Q: How can a small helical binder suit a surface where greasy side chains lie among charged groups and exposed backbone? The target is bacterial aspartate carbamoyltransferase.

Target sequence: MTDSFDFKGRHIIDTEDLSTEQILHLVDVADRIQAMGAEALDLAKGKILATLFWEPSTRTRLSFEAAMFKLGGNVLGFSEASTSSAAKGETLADTIKTVSLYSDIIAMRHPMEGSALASTFYSEVPVINGGDGAHLHPTQTLGDIYSLFKEKGDLKGLKMGFLGDLLFGRTIHTLVRLLTRFGVEMHFFSPEGLNIPDYVRGSLEEKGAVFTESEDMNGHLADLDVLYVTRIQKERFFSEEEYLRKQNSYRIDLEIMEKAKEDLLVLHPLPRNEEIAPEVDRLPNAGYFRQATYGMHMRMALISKCLGVL

Starting minibinder: MKEEEENLVKFMIELRDNGMLKENVYKVLKKFLDRYGADEKLYELLEKFYETGDESYLIEMVEYIRQ

In silico complex, binder last:
Amino acid sequence: MTDSFDFKGRHIIDTEDLSTEQILHLVDVADRIQAMGAEALDLAKGKILATLFWEPSTRTRLSFEAAMFKLGGNVLGFSEASTSSAAKGETLADTIKTVSLYSDIIAMRHPMEGSALASTFYSEVPVINGGDGAHLHPTQTLGDIYSLFKEKGDLKGLKMGFLGDLLFGRTIHTLVRLLTRFGVEMHFFSPEGLNIPDYVRGSLEEKGAVFTESEDMNGHLADLDVLYVTRIQKERFFSEEEYLRKQNSYRIDLEIMEKAKEDLLVLHPLPRNEEIAPEVDRLPNAGYFRQATYGMHMRMALISKCLGVL
Amino acid sequence: MKEEEENLVKFMIELRDNGMLKENVYKVLKKFLDRYGADEKLYELLEKFYETGDESYLIEMVEYIRQ
Repeated sequence: MTDSFDFKGRHIIDTEDLSTEQILHLVDVADRIQAMGAEALDLAKGKILATLFWEPSTRTRLSFEAAMFKLGGNVLGFSEASTSSAAKGETLADTIKTVSLYSDIIAMRHPMEGSALASTFYSEVPVINGGDGAHLHPTQTLGDIYSLFKEKGDLKGLKMGFLGDLLFGRTIHTLVRLLTRFGVEMHFFSPEGLNIPDYVRGSLEEKGAVFTESEDMNGHLADLDVLYVTRIQKERFFSEEEYLRKQNSYRIDLEIMEKAKEDLLVLHPLPRNEEIAPEVDRLPNAGYFRQATYGMHMRMALISKCLGVL
Repeated sequence: MKEEEENLVKFMIELRDNGMLKENVYKVLKKFLDRYGADEKLYELLEKFYETGDESYLIEMVEYIRQ
């Protein structure tokens, strides 16, 4: 086996630390795990995942814990921190060092960017970043890549729309930069003032990505293969009238789905608010629930690889 | 962005005070500065911290960001 695909003992902190080949390998491992079904229950028997969530995130924590249970392992941890870790830097260090003595692998979420990387210097076991600060969400990004491969196959030339708050909807920032490696054509749809950040746009331009930005998706809707939906919140707008007008034009409902390609895949990182009408849930296009399962399988793949059991 | 930069540098000073190796402080701060496209002055101060081990350069980074 090549050293580049041996993840035993490796930390998973930032998707930019992974080569394209390593990401494709993880996709293949996730697909293998899905095919194993109940056979996966033997992979992490006797192993302990620590879920350390200084910043609450119920969906991410439950996905990690479900992943470990489906690998036959056990979990321990906490779902929220009691105090500021910035004022108590040694508290993070002591917590990580101590918990790493009780566990075989750590999944952590922390409000301070840089904390996951810093934790790797104290941990006796692999650390998987479940989100730190405002910019990194690596297991969501990898799960979304897996979702795209499962649903669409080859990503080269795939036309993918991103709809909603693209400035503060930071789930997409890591994803779109990674998608440039796969030749995805990206179309960004946002209200004025909620465009992708300048640093994201600059990165896409440097990499020669094919992308557009506009407020209106109607000119693209018939051509999109994937639509990734994010929330738009009322407090982001200057007036309630502007919010209501934009909300209506950005809401995904059956009328919008009738104008789209028959096989348009709709994704959303969840939880949703008003941006996807409940009637859409019954369509085969509604990929956002399958997306959650793909995310769990990717977390199973990451845990298995970092433990060295696959 | 500036508030996030300041908070990270202060966090790294605390970790350094508690025994984090200067090499590891450097790695975290360098990655963060690269992500935000930080001012050349911040890179200069970070390199001087790495070369000397002198924490005063990290403190100077905080002061520079606050301007």

A: It has to cover nonpolar surface without leaving polar groups buried and unpaired. All structures and binding outcomes here are computed, not measured.

Q: What does F11Q, in the binder's first helix, do?

A: The modelled interaction gets far weaker. Phe11 rests against the target's Leu92, Met112 and Ser115, while the glutamine variant cannot be placed reliably. A polar amide is probably a poor substitute for a ring on this largely greasy patch.

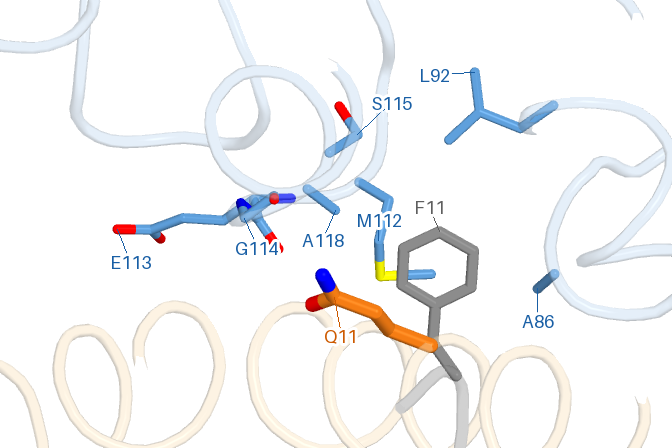
F11Q is overlaid on the earlier pose near target Leu92, Met112 and Ser115, with the old side chain gray, the new one orange and target residues blue. Dashes in these pictures mark polar contacts in a single prediction; a bond that most other predictions lack is treated as absent in the text.

Q: And E14S, a turn further along?

A: It underperforms the starting design in silico. Glu14 lies against target Ala87, whereas serine only grazes target Gly89 and Glu90. The shorter side chain may lack the reach.

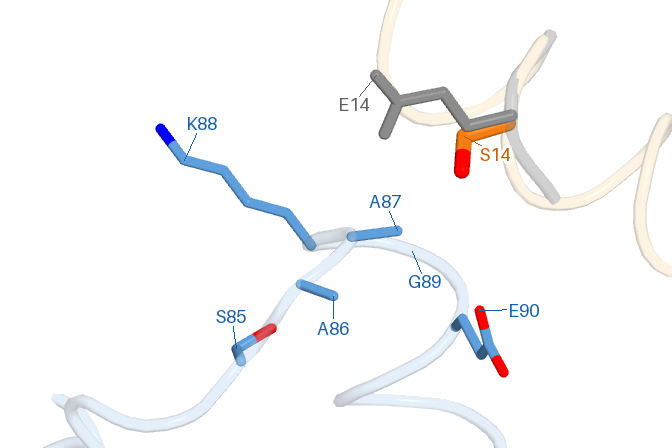
E14S is shown with target Ala87, Gly89 and Glu90.

Q: What about F11L and E14K, with Y36F in the second helix?

A: This variant is predicted to diminish binding. It alters both contacts just described and removes the hydroxyl of Tyr36, a residue that hydrogen-bonds to target Glu113 and touches target His135. No dependable pose emerges, so the new contacts are unknown and no single mutation can be blamed.

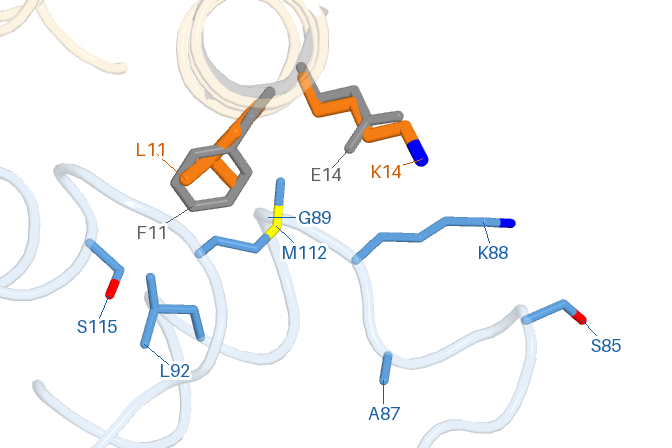
F11L and E14K are shown with target Ala87, Leu92 and Met112.

Q: How does L8A in the first helix fare with K31Q and F32V in the second?

A: The modelled interaction gets far stronger, making this the best design so far. Leu8 only skimmed the target, but Ala8 settles against its Glu113, which Val32 touches as Phe32 did. Gln31 gives up lysine's salt bridges to target Asp14 and Asp17 and meets target Leu117. Binder Glu4 also gains contact with Glu113, while binder Arg35 loses its bridge to Asp14. Smaller side chains may let the helices seat better, though the credit belongs to the set.

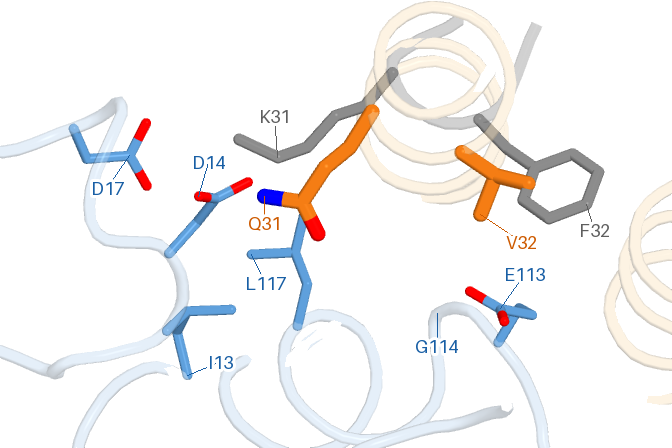
K31Q and F32V are shown with target Asp14, Asp17, Glu113 and Leu117.

Q: With those three carried forward, what does E3F do in the first helix?

A: Predicted binding is essentially unchanged, and the mutation is not kept. Neither side chain makes lasting contact with the target.

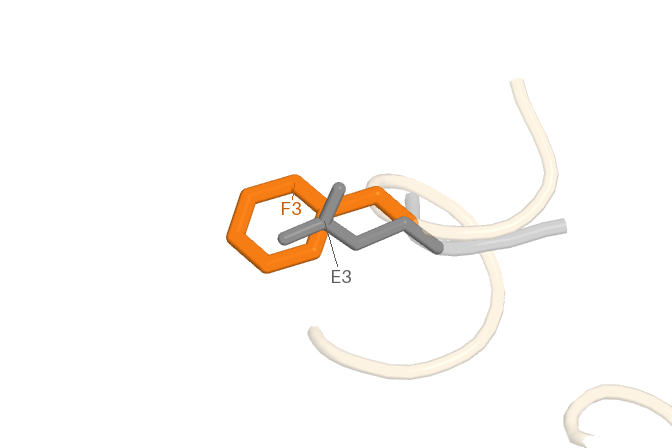
E3F is shown with no target residue near enough to draw.

Q: What about R35Y in the second helix, plus I59D in the fourth?

A: The pair is predicted to boost binding, and both are kept. Arg35 touched target His135 and Leu136 and made a backbone hydrogen bond to target Arg177. Tyr35 retains these, hydrogen-bonds to the His135 backbone, and also lies against target Thr174, Arg177 and Tyr199.

Other contacts shift too. Binder Tyr36 trades its hydrogen bond to target Glu113 for one to the backbone of target Ala134, binder Gln31 reaches His135, and binder Met20 leaves target Phe121. Position 59 has no consistent contact before or after, so the tyrosine is the likelier cause, although no variant isolates it.

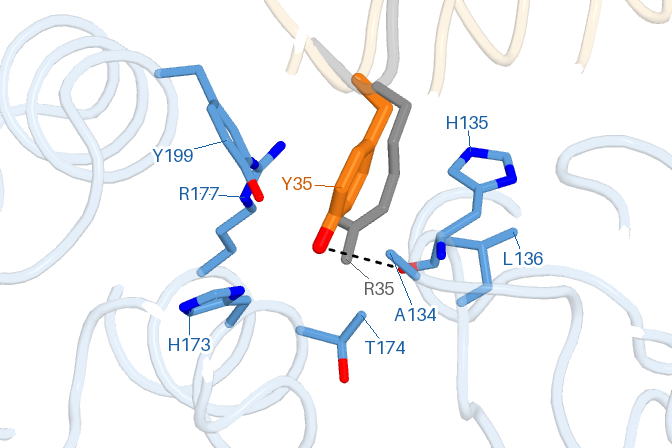
R35Y is shown with target His135, Leu136, Thr174, Arg177 and Tyr199.

Q: And N18E, toward the end of the first helix?

A: It outperforms the best design so far in silico and is carried forward. Asn18 had no stable partner, while Glu18 rests on target Thr91. The extra methylene plausibly supplies the reach.

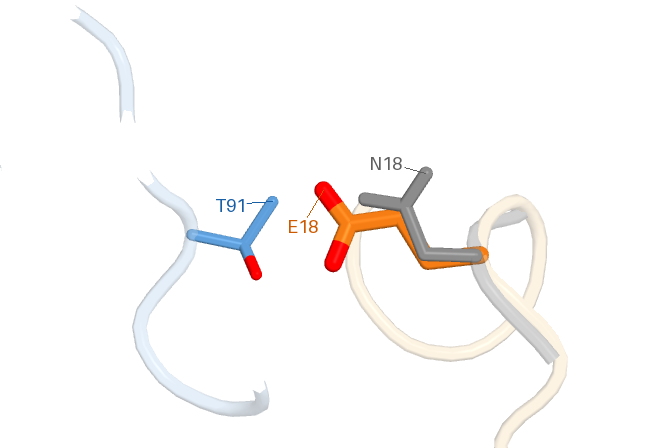
N18E is shown with target Thr91.

Q: What happens with Q31S and Y36F together?

A: The modelled interaction weakens. Gln31 sat against target Leu117 and His135, which serine merely brushes. Phe36 touches target Glu113, Ala134 and Tyr199 but loses the hydrogen bond to the Ala134 backbone. Either loss could matter.

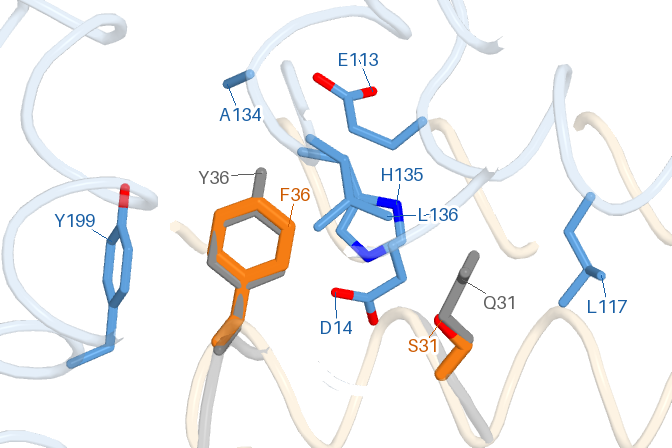
Q31S and Y36F are shown with target Leu117, Ala134, His135 and Tyr199.

Q: And Y36F alone?

A: It underperforms by a wide margin in silico. The ring leaves target Ala134 and Tyr199 for target Phe121, suggesting a shifted pose. Since only a hydroxyl is removed, its hydrogen bond probably helps position the binder. The contacts don't explain why the loss is milder alongside Q31S.

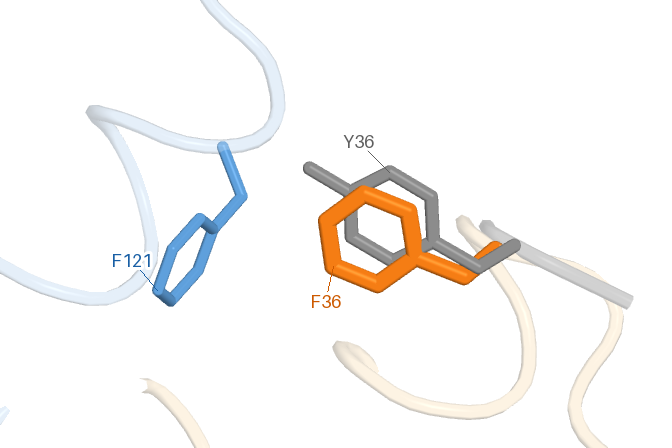
Y36F is shown near target Phe121, with the old binder overlaid on the new pose.

Q: What about E4R and M12I in the first helix, with Y36H?

A: They are predicted to diminish binding sharply. Arg4 removes a like-charge pairing with target Glu113, but loses that contact and keeps only target Ala134. Position 12 hardly meets the target either way. His36 hydrogen-bonds to Glu113, giving up tyrosine's contacts with target Ala134 and Tyr199. That loss may outweigh any electrostatic relief, but the three effects cannot be separated.

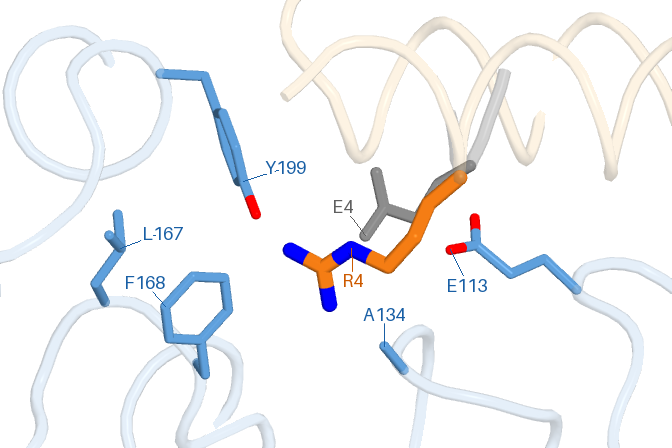
E4R is shown with target Glu113, Ala134 and Tyr199.

Q: How does E18T fare?

A: The modelled interaction gets weaker. Thr18 gains a hydrogen bond to target Tyr122 but loses target Thr91. Like asparagine, it may be too short, and the new bond apparently does not compensate.

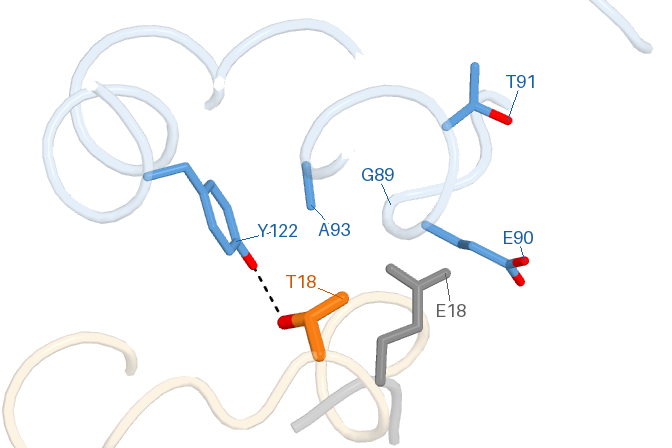
E18T is shown with target Thr91 and Tyr122.

Q: And M12Q, L15K and E18H, all in the first helix?

A: This variant underperforms heavily in silico and has no trustworthy pose. Beforehand, Met12 and Leu15 lightly touched target Ala118, Leu15 also grazed target Tyr122, and Glu18 met target Thr91. Polar replacements for two greasy residues might disturb the interface or the binder's own fold, but the cause is unresolved.

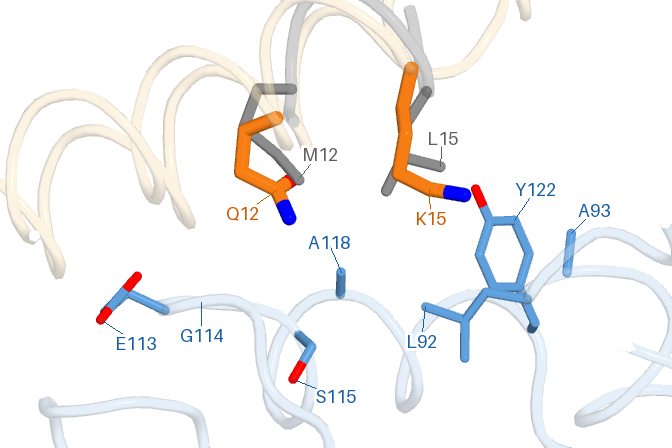
M12Q and L15K are overlaid on the earlier pose near target Leu92, Ala118 and Tyr122.

Q: What does A8S do together with Y36F?

A: The combination is expected to diminish binding. Ser8 keeps alanine's contact with target Glu113 and adds a hydrogen bond to its backbone. Phe36 lies against target Glu113, His135 and Tyr199, again without the bond to target Ala134. The drop is smaller than for Y36F alone, so serine may partly compensate.

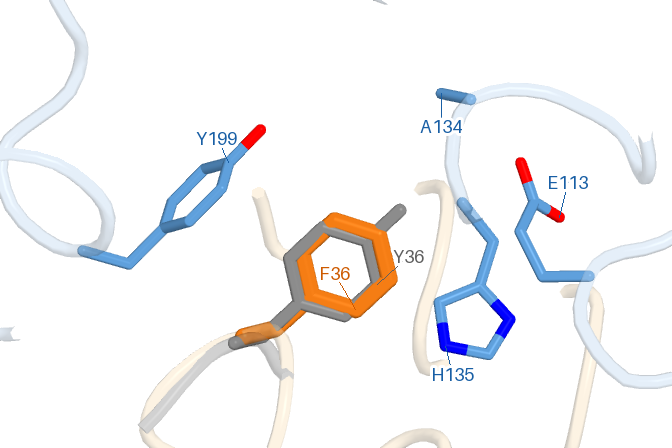
Y36F is shown with target Glu113, Ala134, His135 and Tyr199.

Q: What about E18Q, with N24Q in the second helix?

A: The modelled interaction stays about level, and neither is kept. Gln18 still meets target Thr91, and Gln24 meets target Phe121 as Asn24 did. This suggests that length matters more than charge at position 18.

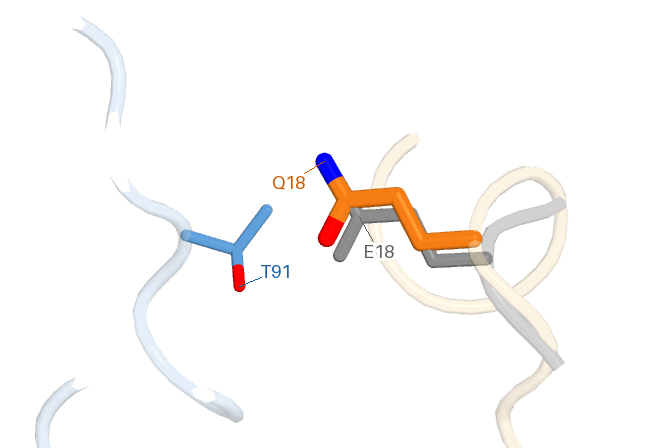
E18Q is shown with target Thr91.

Q: Which design is best overall?

A: The one carrying L8A, N18E, K31Q, F32V, R35Y and I59D. It far outperforms the start in silico, and its interface is predicted with confidence.

Final sequence: MKEEEENAVKFMIELRDEGMLKENVYKVLKQVLDYYGADEKLYELLEKFYETGDESYLDEMVEYIRQ

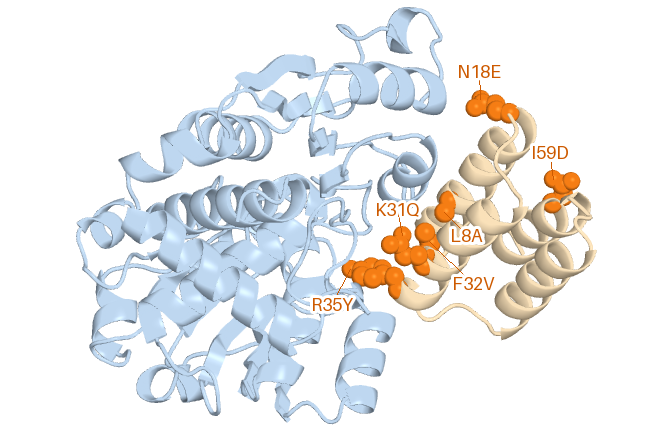
The final complex shows the target in pale blue and the binder in pale orange, with side chains changed from the start as orange spheres.

Q: So what does this target want from a binder?

A: The predictions favor three aromatic anchors on the binder. Phe11 covers the target's Leu92 and Met112 patch, while Tyr35 and Tyr36 both touch target Tyr199 and hydrogen-bond to the target backbone at His135 and Ala134, respectively.

Around these, they favor small side chains at binder positions 8 and 32 together with glutamine at 31, and glutamate or glutamine at 18 to reach target Thr91. Binder Met20 and Val28 supply nonpolar cover around target Ala118, though no variant tests them.

They disfavor a polar amide at binder position 11, short side chains at 14 and 18, and removing the hydroxyl of Tyr36. Salt bridges to target Asp14 and Asp17 appear dispensable, and a new hydrogen bond need not repay a lost contact.